Scientist: What surface does the binder cover on this EthD domain-containing protein from Halogranum?

Colleague: A hydrophobic patch between helices and strands, bordered by acidic side chains. All structures and effects here come from computation, with none measured experimentally.

Scientist: The target sequence is: MIKLVITLTRKEGTSFEEFKEYYLDEHVPIAEDITNLRKYTVAFALSPDRAEYDAVAELYFDSPGDLREGMESEAANAALEDIPNFAEPDAGFNMATEELVQVDRT

The starting minibinder, our first reference, is: DDEFYERRYREYRERLRRLRRAGAGSEEAARLRRELDELMAQIAERMVAAGDVHPALRRAARRFLEARRERLPSARKDRFQLFFLLSLRLQL

Predicted structure:
């Protein structure tokens, strides 16, 4: 499965709790409508003051083509426009990956 | 062509890495932000002029250039969006 990995750092002058609250309450409802999205997780740093990033988002697609089409959707555009409202745009990275599950005991 | 975009993207990423290591509010950070703006403007101008990218990417380029030309606060946000879309194009 194809996974888009996005790292985020809170916007200067905001707390980790403000960042987390906005992300979950305001941003996720926008991003969850991205076309072709199969699974979507947002993981928050357990120790934000010691972590390099505050959060990692993982967006799953069936293929690279589905990812490309998904990120061209209206919902993806809206999500990208919203990121600078709660995160520092220059402080993270994105990476398109192939996920190969090694262990799953869920 | 993809070679132009790949080279400019690499130059952009190198400066972005340096910016992340620079002290917030430092003169180096300010200079790097101006260099990032200038680099993305060159990339966006090529996208608009050559028309060799997907329409969504070209629209993001036009929006960034317009905001930049008018000195709008949104120019930094538009630069981020364009960078993100370009990054995906080159990875896929």
């Amino acid at each position: 499965m194809i996974k888009l990995v996005i790292t985020l750092t809170r916007k200067e002058g905001t707390s980790f709790e403000e960042f987390k609250e906005y992300y979950l309450d305001e941003h996720v409802p926008i991003a969850e409508d991205i076309t072709n999205l199969r699974k979507y997780t947002v993981a928050f740093a357990l120790s934000p003051d010691r972590a390099e990033y505050d959060a990692v988002a993982e967006l799953y697609f069936d293929s690279p083509g589905d990812l490309r089409e998904g990120m061209e959707s209206e919902a993806a555009n809206a999500a990208l426009e919203d990121i600078p409202n709660f995160a520092e745009p220059d402080a993270g990275f994105n990476m398109a990956t192939e996920e190969l599950v090694q262990v799953d005991r869920t | 062509d993809d070679e132009f975009y790949e080279r400019r993207y690499r130059e952009y990423r190198e400066r972005l890495r340096r910016l992340r290591r620079a002290g917030a509010g430092s003169e180096e950070a300010a200079r790097l932000r101006r260099e990032l703006d200038e680099l993305m403007a060159q990339i966006a101008e090529r996208m608009v002029a050559a028309g060799d990218v997907h329409p969504a990417l070209r629209r993001a380029a036009r929006r960034f250039l317009e905001a930049r030309r008018e000195r709008l606060p949104s120019a930094r946000k538009d630069r981020f969006q364009l960078f993100f879309l370009l990054s995906l194009r080159l990875q896929l």

What does Gln81Arg + Ser87Ile do in the binder's fourth helix?

Colleague: The pair is predicted to bind more weakly. Arg81 adds a salt bridge to target Glu81, but Ile87 cannot keep serine's hydrogen bond to target Asn94, and binder Gln91 loses its bond there too. This trial cannot separate the substitutions.

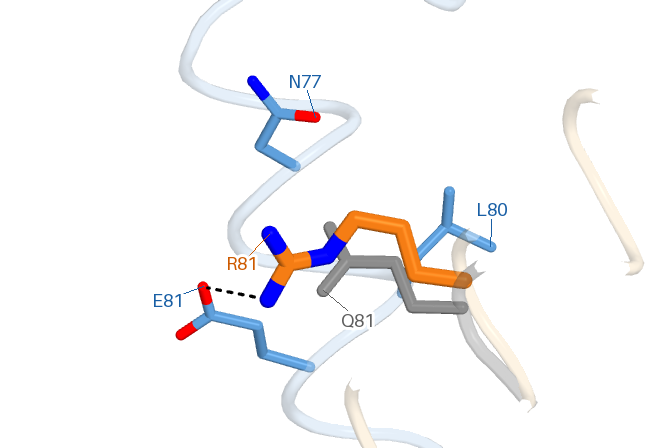
Gln81Arg beside target Asn77, Leu80 and Glu81, with the old side chain gray, the new orange and target residues blue. Throughout, dashed lines are the polar contacts of just the one model drawn; some don't hold up in repeat predictions, and the text doesn't count them.

Scientist: And Phe84Tyr, on the same helix?

Colleague: Predicted binding is weaker. Phe84 nestles among target Leu4, Ile6, Met71, Leu80 and Asn94, whereas tyrosine loses Leu4 and Met71. The added hydroxyl probably suits this largely nonpolar pocket poorly.

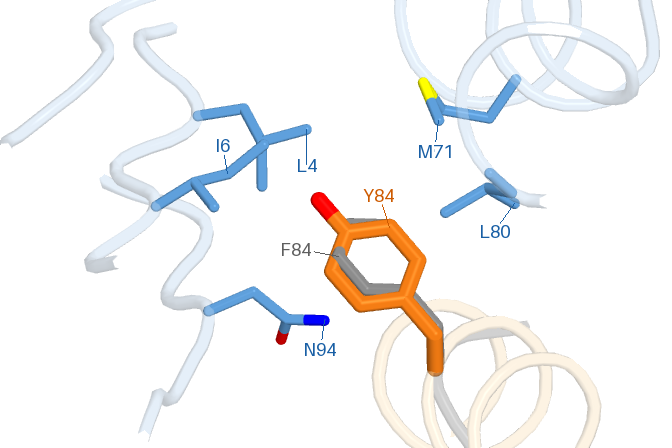
Phe84Tyr with target Leu4, Ile6, Met71, Leu80 and Asn94.

Scientist: What about Arg33Lys + Phe80Leu?

Colleague: That variant is expected to bind more weakly. In the second helix, Lys33 pairs with target Glu12 instead of Asp90. In the fourth, the smaller Leu80 keeps target Ile83 and Pro89 but gives up Leu80 and Pro84. Either change could be responsible.

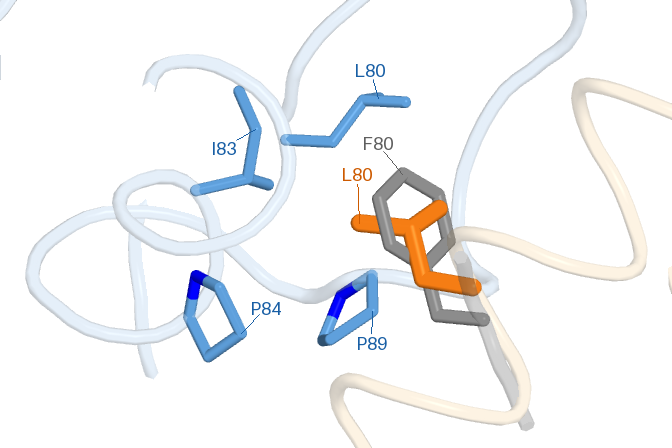
Phe80Leu with target Leu80, Ile83, Pro84 and Pro89.

Scientist: How does Arg79Tyr + Leu88Phe fare?

Colleague: It binds more weakly in the prediction. Phe88 adds target Leu4 and Arg68 to leucine's contacts with Leu67 and Met71, but uncharged Tyr79 forfeits the salt bridge to target Asp90. That loss may outweigh the extra packing.

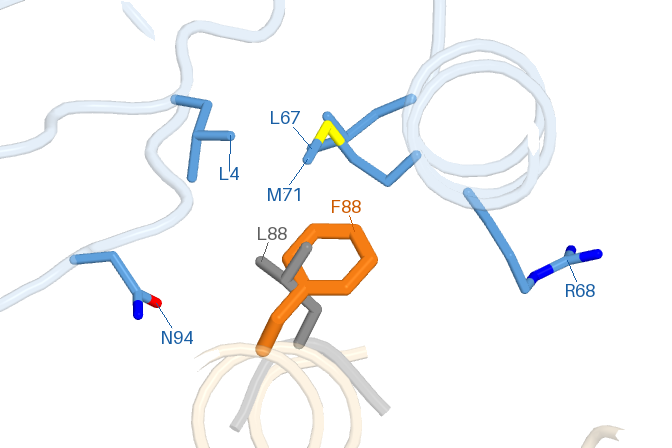
Leu88Phe with target Leu4, Leu67, Arg68, Met71 and Asn94.

Scientist: Next, Ser87Thr?

Colleague: Weaker binding is predicted. Threonine retains a hydroxyl, yet merely rests against target Asn94, and binder Gln91 again loses its hydrogen bond to that residue. A branched side chain may crowd this spot.

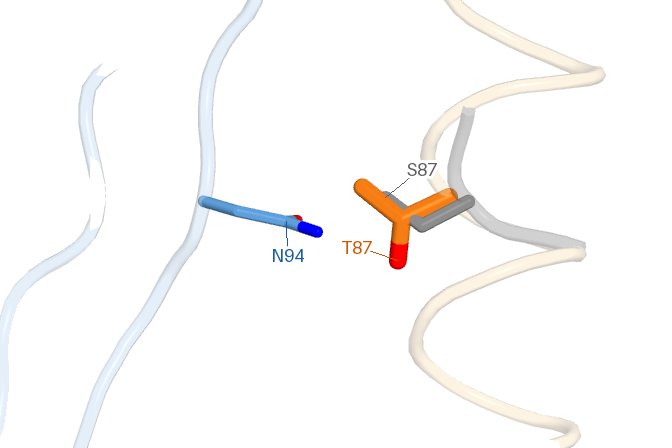
Ser87Thr beside target Asn94.

Scientist: And Ser87Ala?

Colleague: Predicted binding is about unchanged, so the reference stays. Alanine only grazes target Asn94, which now hydrogen-bonds to the backbone of binder Phe84. Together with the threonine and isoleucine results, this suggests small size matters more here than the hydroxyl.

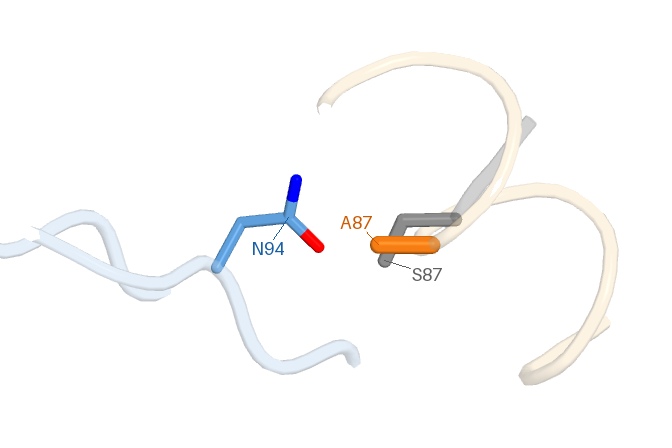
Ser87Ala beside target Asn94.

Scientist: What of Arg63Phe, in the third helix?

Colleague: It makes little predicted difference and is not kept. Neither side chain contacts the target consistently in this comparison.

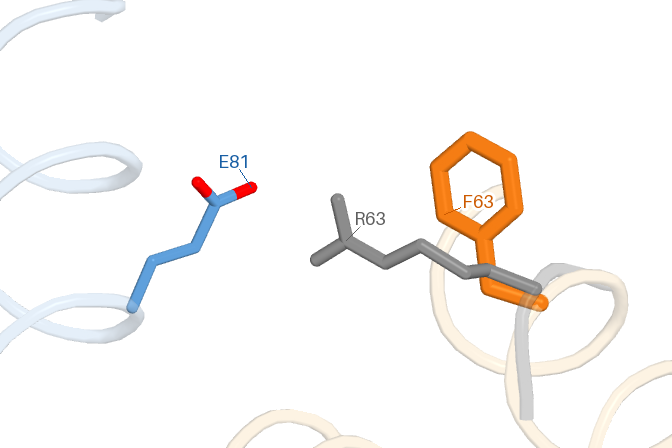
Arg63Phe near target Glu81.

Scientist: How about Leu16Tyr + Leu92Glu?

Colleague: Together they are predicted to bind more weakly. In the first helix, Tyr16 goes from touching target Asp90 to hydrogen-bonding with the backbone from Asp90 to Gly92. At the binder's tail, Glu92 trades packing against target Pro64 and Arg68 for a salt bridge to Arg68, and binder Leu88 loses target Leu67. The polar gains may not repay the lost nonpolar contact.

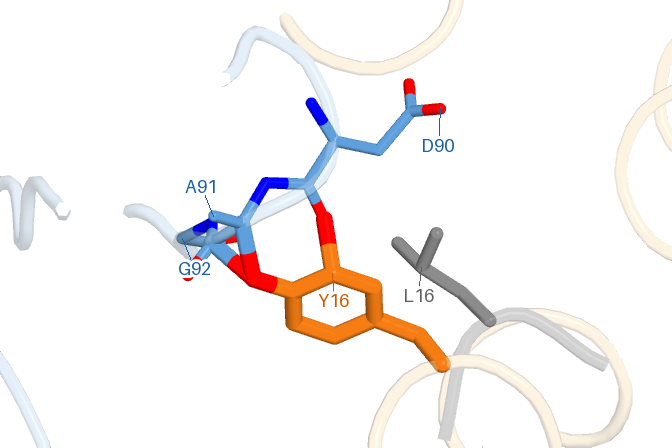
Leu16Tyr with target Asp90, Ala91 and Gly92.

Scientist: What happens with Phe83Gln, in the fourth helix?

Colleague: This design is predicted to bind more tightly and becomes the reference. Phenylalanine has no lasting target contact, and glutamine only brushes target Asn94. A polar side chain may suit the interface edge, but the contacts do not explain the gain.

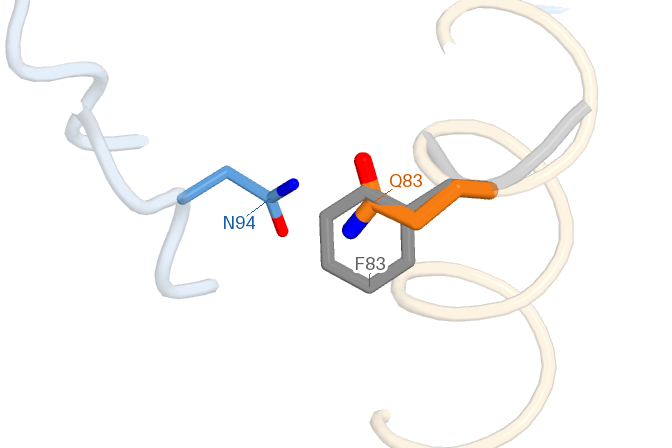
Phe83Gln near target Asn94.

Scientist: And Gly23Arg, in a binder loop?

Colleague: It is predicted to bind far more weakly. Gly23 makes no regular target contact, yet the variant cannot be placed reliably on the target. The loop may need a backbone shape that glycine adopts most easily.

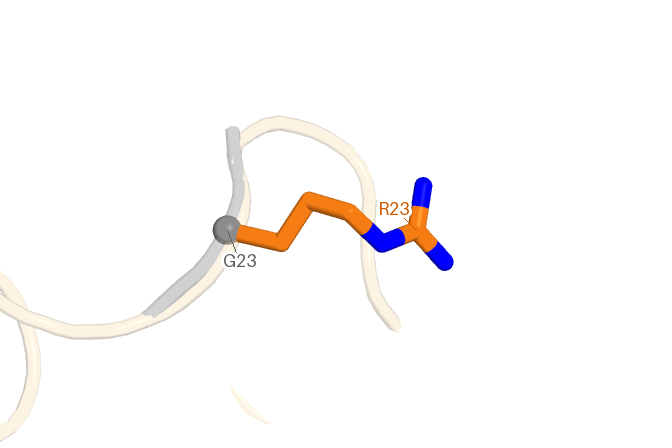
Gly23Arg laid onto the earlier design's pose, with no target residue close enough to draw.

Scientist: What does Leu88Ala + Gln91Leu do?

Colleague: The modelled complex binds more weakly. Ala88 gives up leucine's packing against target Met71. Leu91 touches target Ala96 and Thr97 but cannot make glutamine's hydrogen bonds to Asn94 and the Ala96 backbone. The binder also shifts, and its Lys77 loses target Pro84 and Asn85.

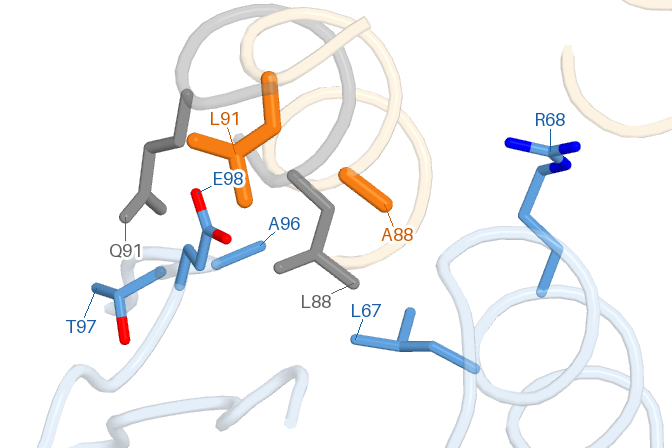
Leu88Ala + Gln91Leu, with the old binder laid onto the new pose, near target Leu67, Arg68, Ala96, Thr97 and Glu98.

Scientist: What about Gln81Arg alone?

Colleague: Far weaker binding is predicted. Gln81 lies against target Leu80, but with arginine no dependable binding position emerges, so contacts cannot tell us why.

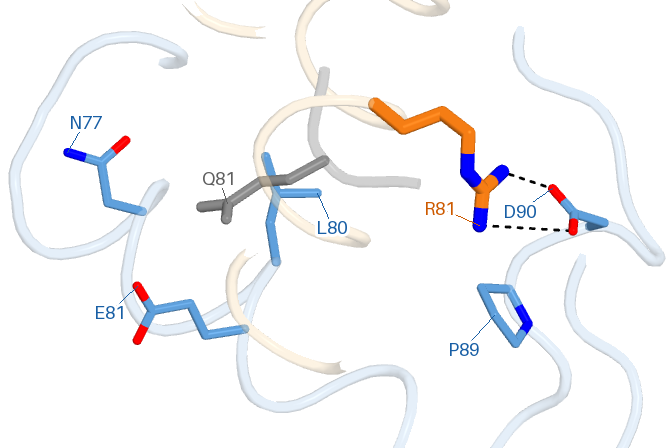
Gln81Arg with target Asn77, Leu80, Glu81, Pro89 and Asp90.

Scientist: And Arg13Lys + Arg20Glu, in the first helix?

Colleague: The pair is expected to bind more tightly, and both substitutions join Gln83 in the reference. Position 13 stays off the target. Arg20 hydrogen-bonds to the backbone of target Asp90 and Gly92, while Glu20 keeps only Gly92. The contacts offer no explanation, and neither substitution can take the credit alone.

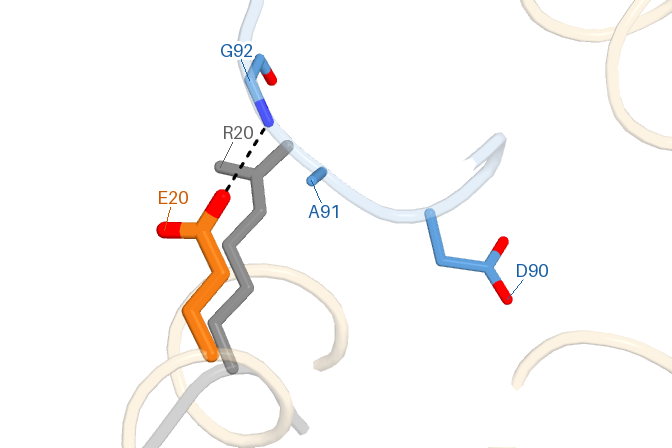
Arg20Glu with target Asp90, Ala91 and Gly92.

Scientist: How does Glu20Phe + Leu92Asp compare?

Colleague: It binds far more weakly in the prediction, with no trustworthy placement. Phenylalanine cannot form Glu20's hydrogen bond to target Gly92, and aspartate removes the nonpolar side chain lying against target Arg68. Either might matter.

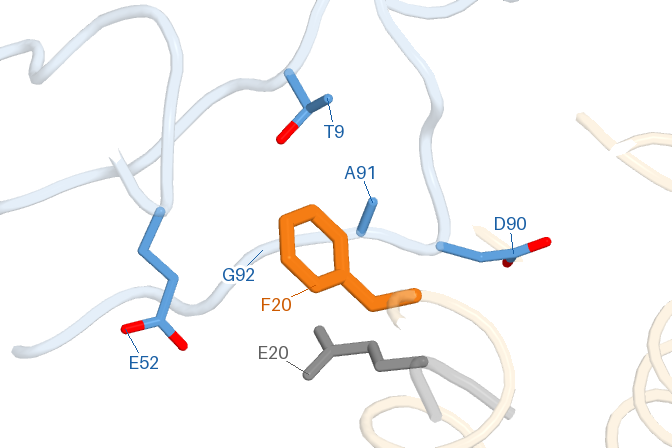
Glu20Phe with target Thr9, Glu52, Asp90, Ala91 and Gly92.

Scientist: What does Gln81Arg do on this reference?

Colleague: Predicted binding is essentially the same, so Gln81 stays. Arginine keeps the contact with target Leu80 and adds a hydrogen bond to Asn77 and a salt bridge to Glu81, for no net benefit. Given its earlier result, its effect seems to depend on the rest of the binder, or on uncertainty in the prediction.

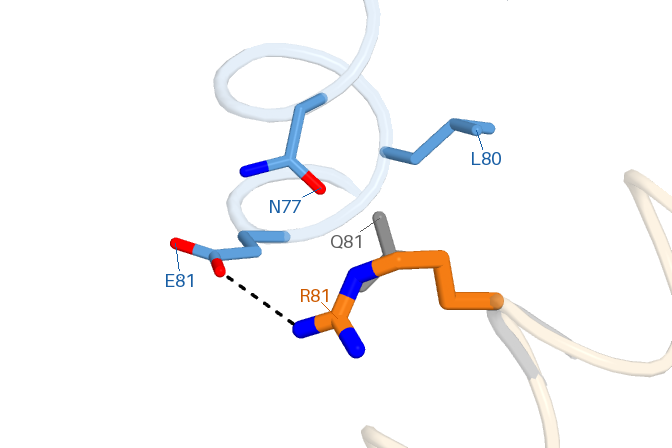
Gln81Arg with target Asn77, Leu80 and Glu81.

Scientist: And Pro55Gly, in the loop before the third helix?

Colleague: Tighter binding is predicted, making this the reference. Proline has no persistent target contact and glycine just skims target Glu72. However, Glu72 exchanges its hydrogen bond with binder His54 for one with the Ala56 backbone, plus a salt bridge to binder Arg59. A more flexible loop plausibly lets these neighbours settle against it.

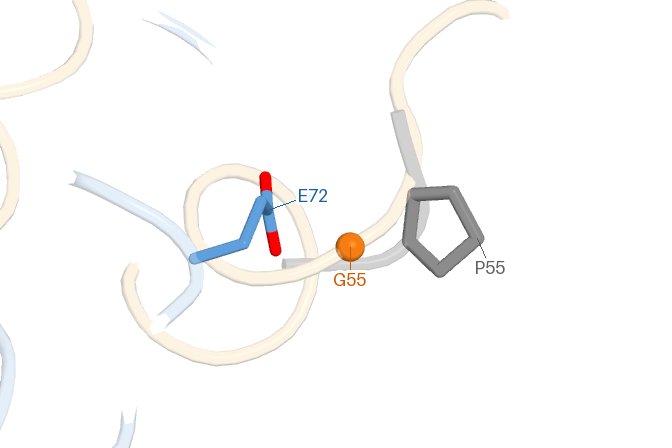
Pro55Gly near target Glu72.

Scientist: Which design is best overall?

Colleague: The one carrying Arg13Lys + Arg20Glu + Pro55Gly + Phe83Gln. It is predicted to bind far more tightly than the start, with a confidently modelled interface. Its sequence is: DDEFYERRYREYKERLRRLERAGAGSEEAARLRRELDELMAQIAERMVAAGDVHGALRRAARRFLEARRERLPSARKDRFQLQFLLSLRLQL

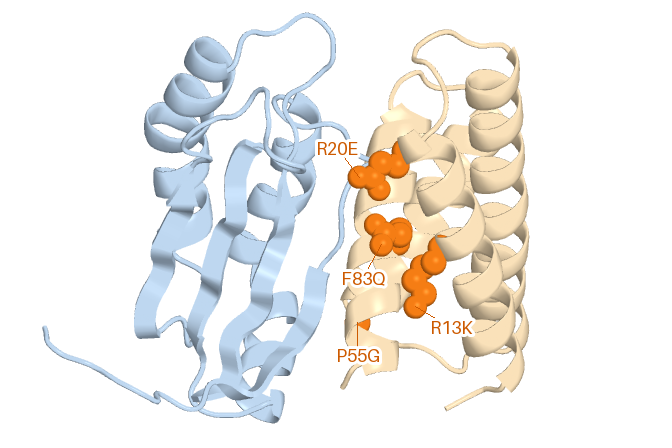
The final complex, with the target pale blue, the binder pale orange and side chains differing from the start as orange spheres.

Scientist: So what does this target want from a binder?

Colleague: The predictions favor a hydrophobic centre on the fourth helix: Phe84 in the pocket at target Leu4, Ile6 and Leu80, Phe80 against target Ile83, Pro84 and Pro89, and leucines at binder positions 88 and 92 near target Leu67, Arg68 and Met71. Beside target Asn94, they favor a small residue at 87 and glutamines at 83 and 91. Around the rim, binder Arg76 and Arg79 pair with target Asp90, Arg59 with target Glu72, and Arg63 with target Glu81, though Arg63 looked replaceable earlier. Glycine suits binder loop positions 23 and 55.

The predictions argue against tyrosine at binder position 84, branching at 87 and arginine at 23. Shrinking 80 or 88 and making 92 acidic also look unfavorable, though those changes appear only in pairs. An extra salt bridge or hydrogen bond does not by itself ensure tighter predicted binding.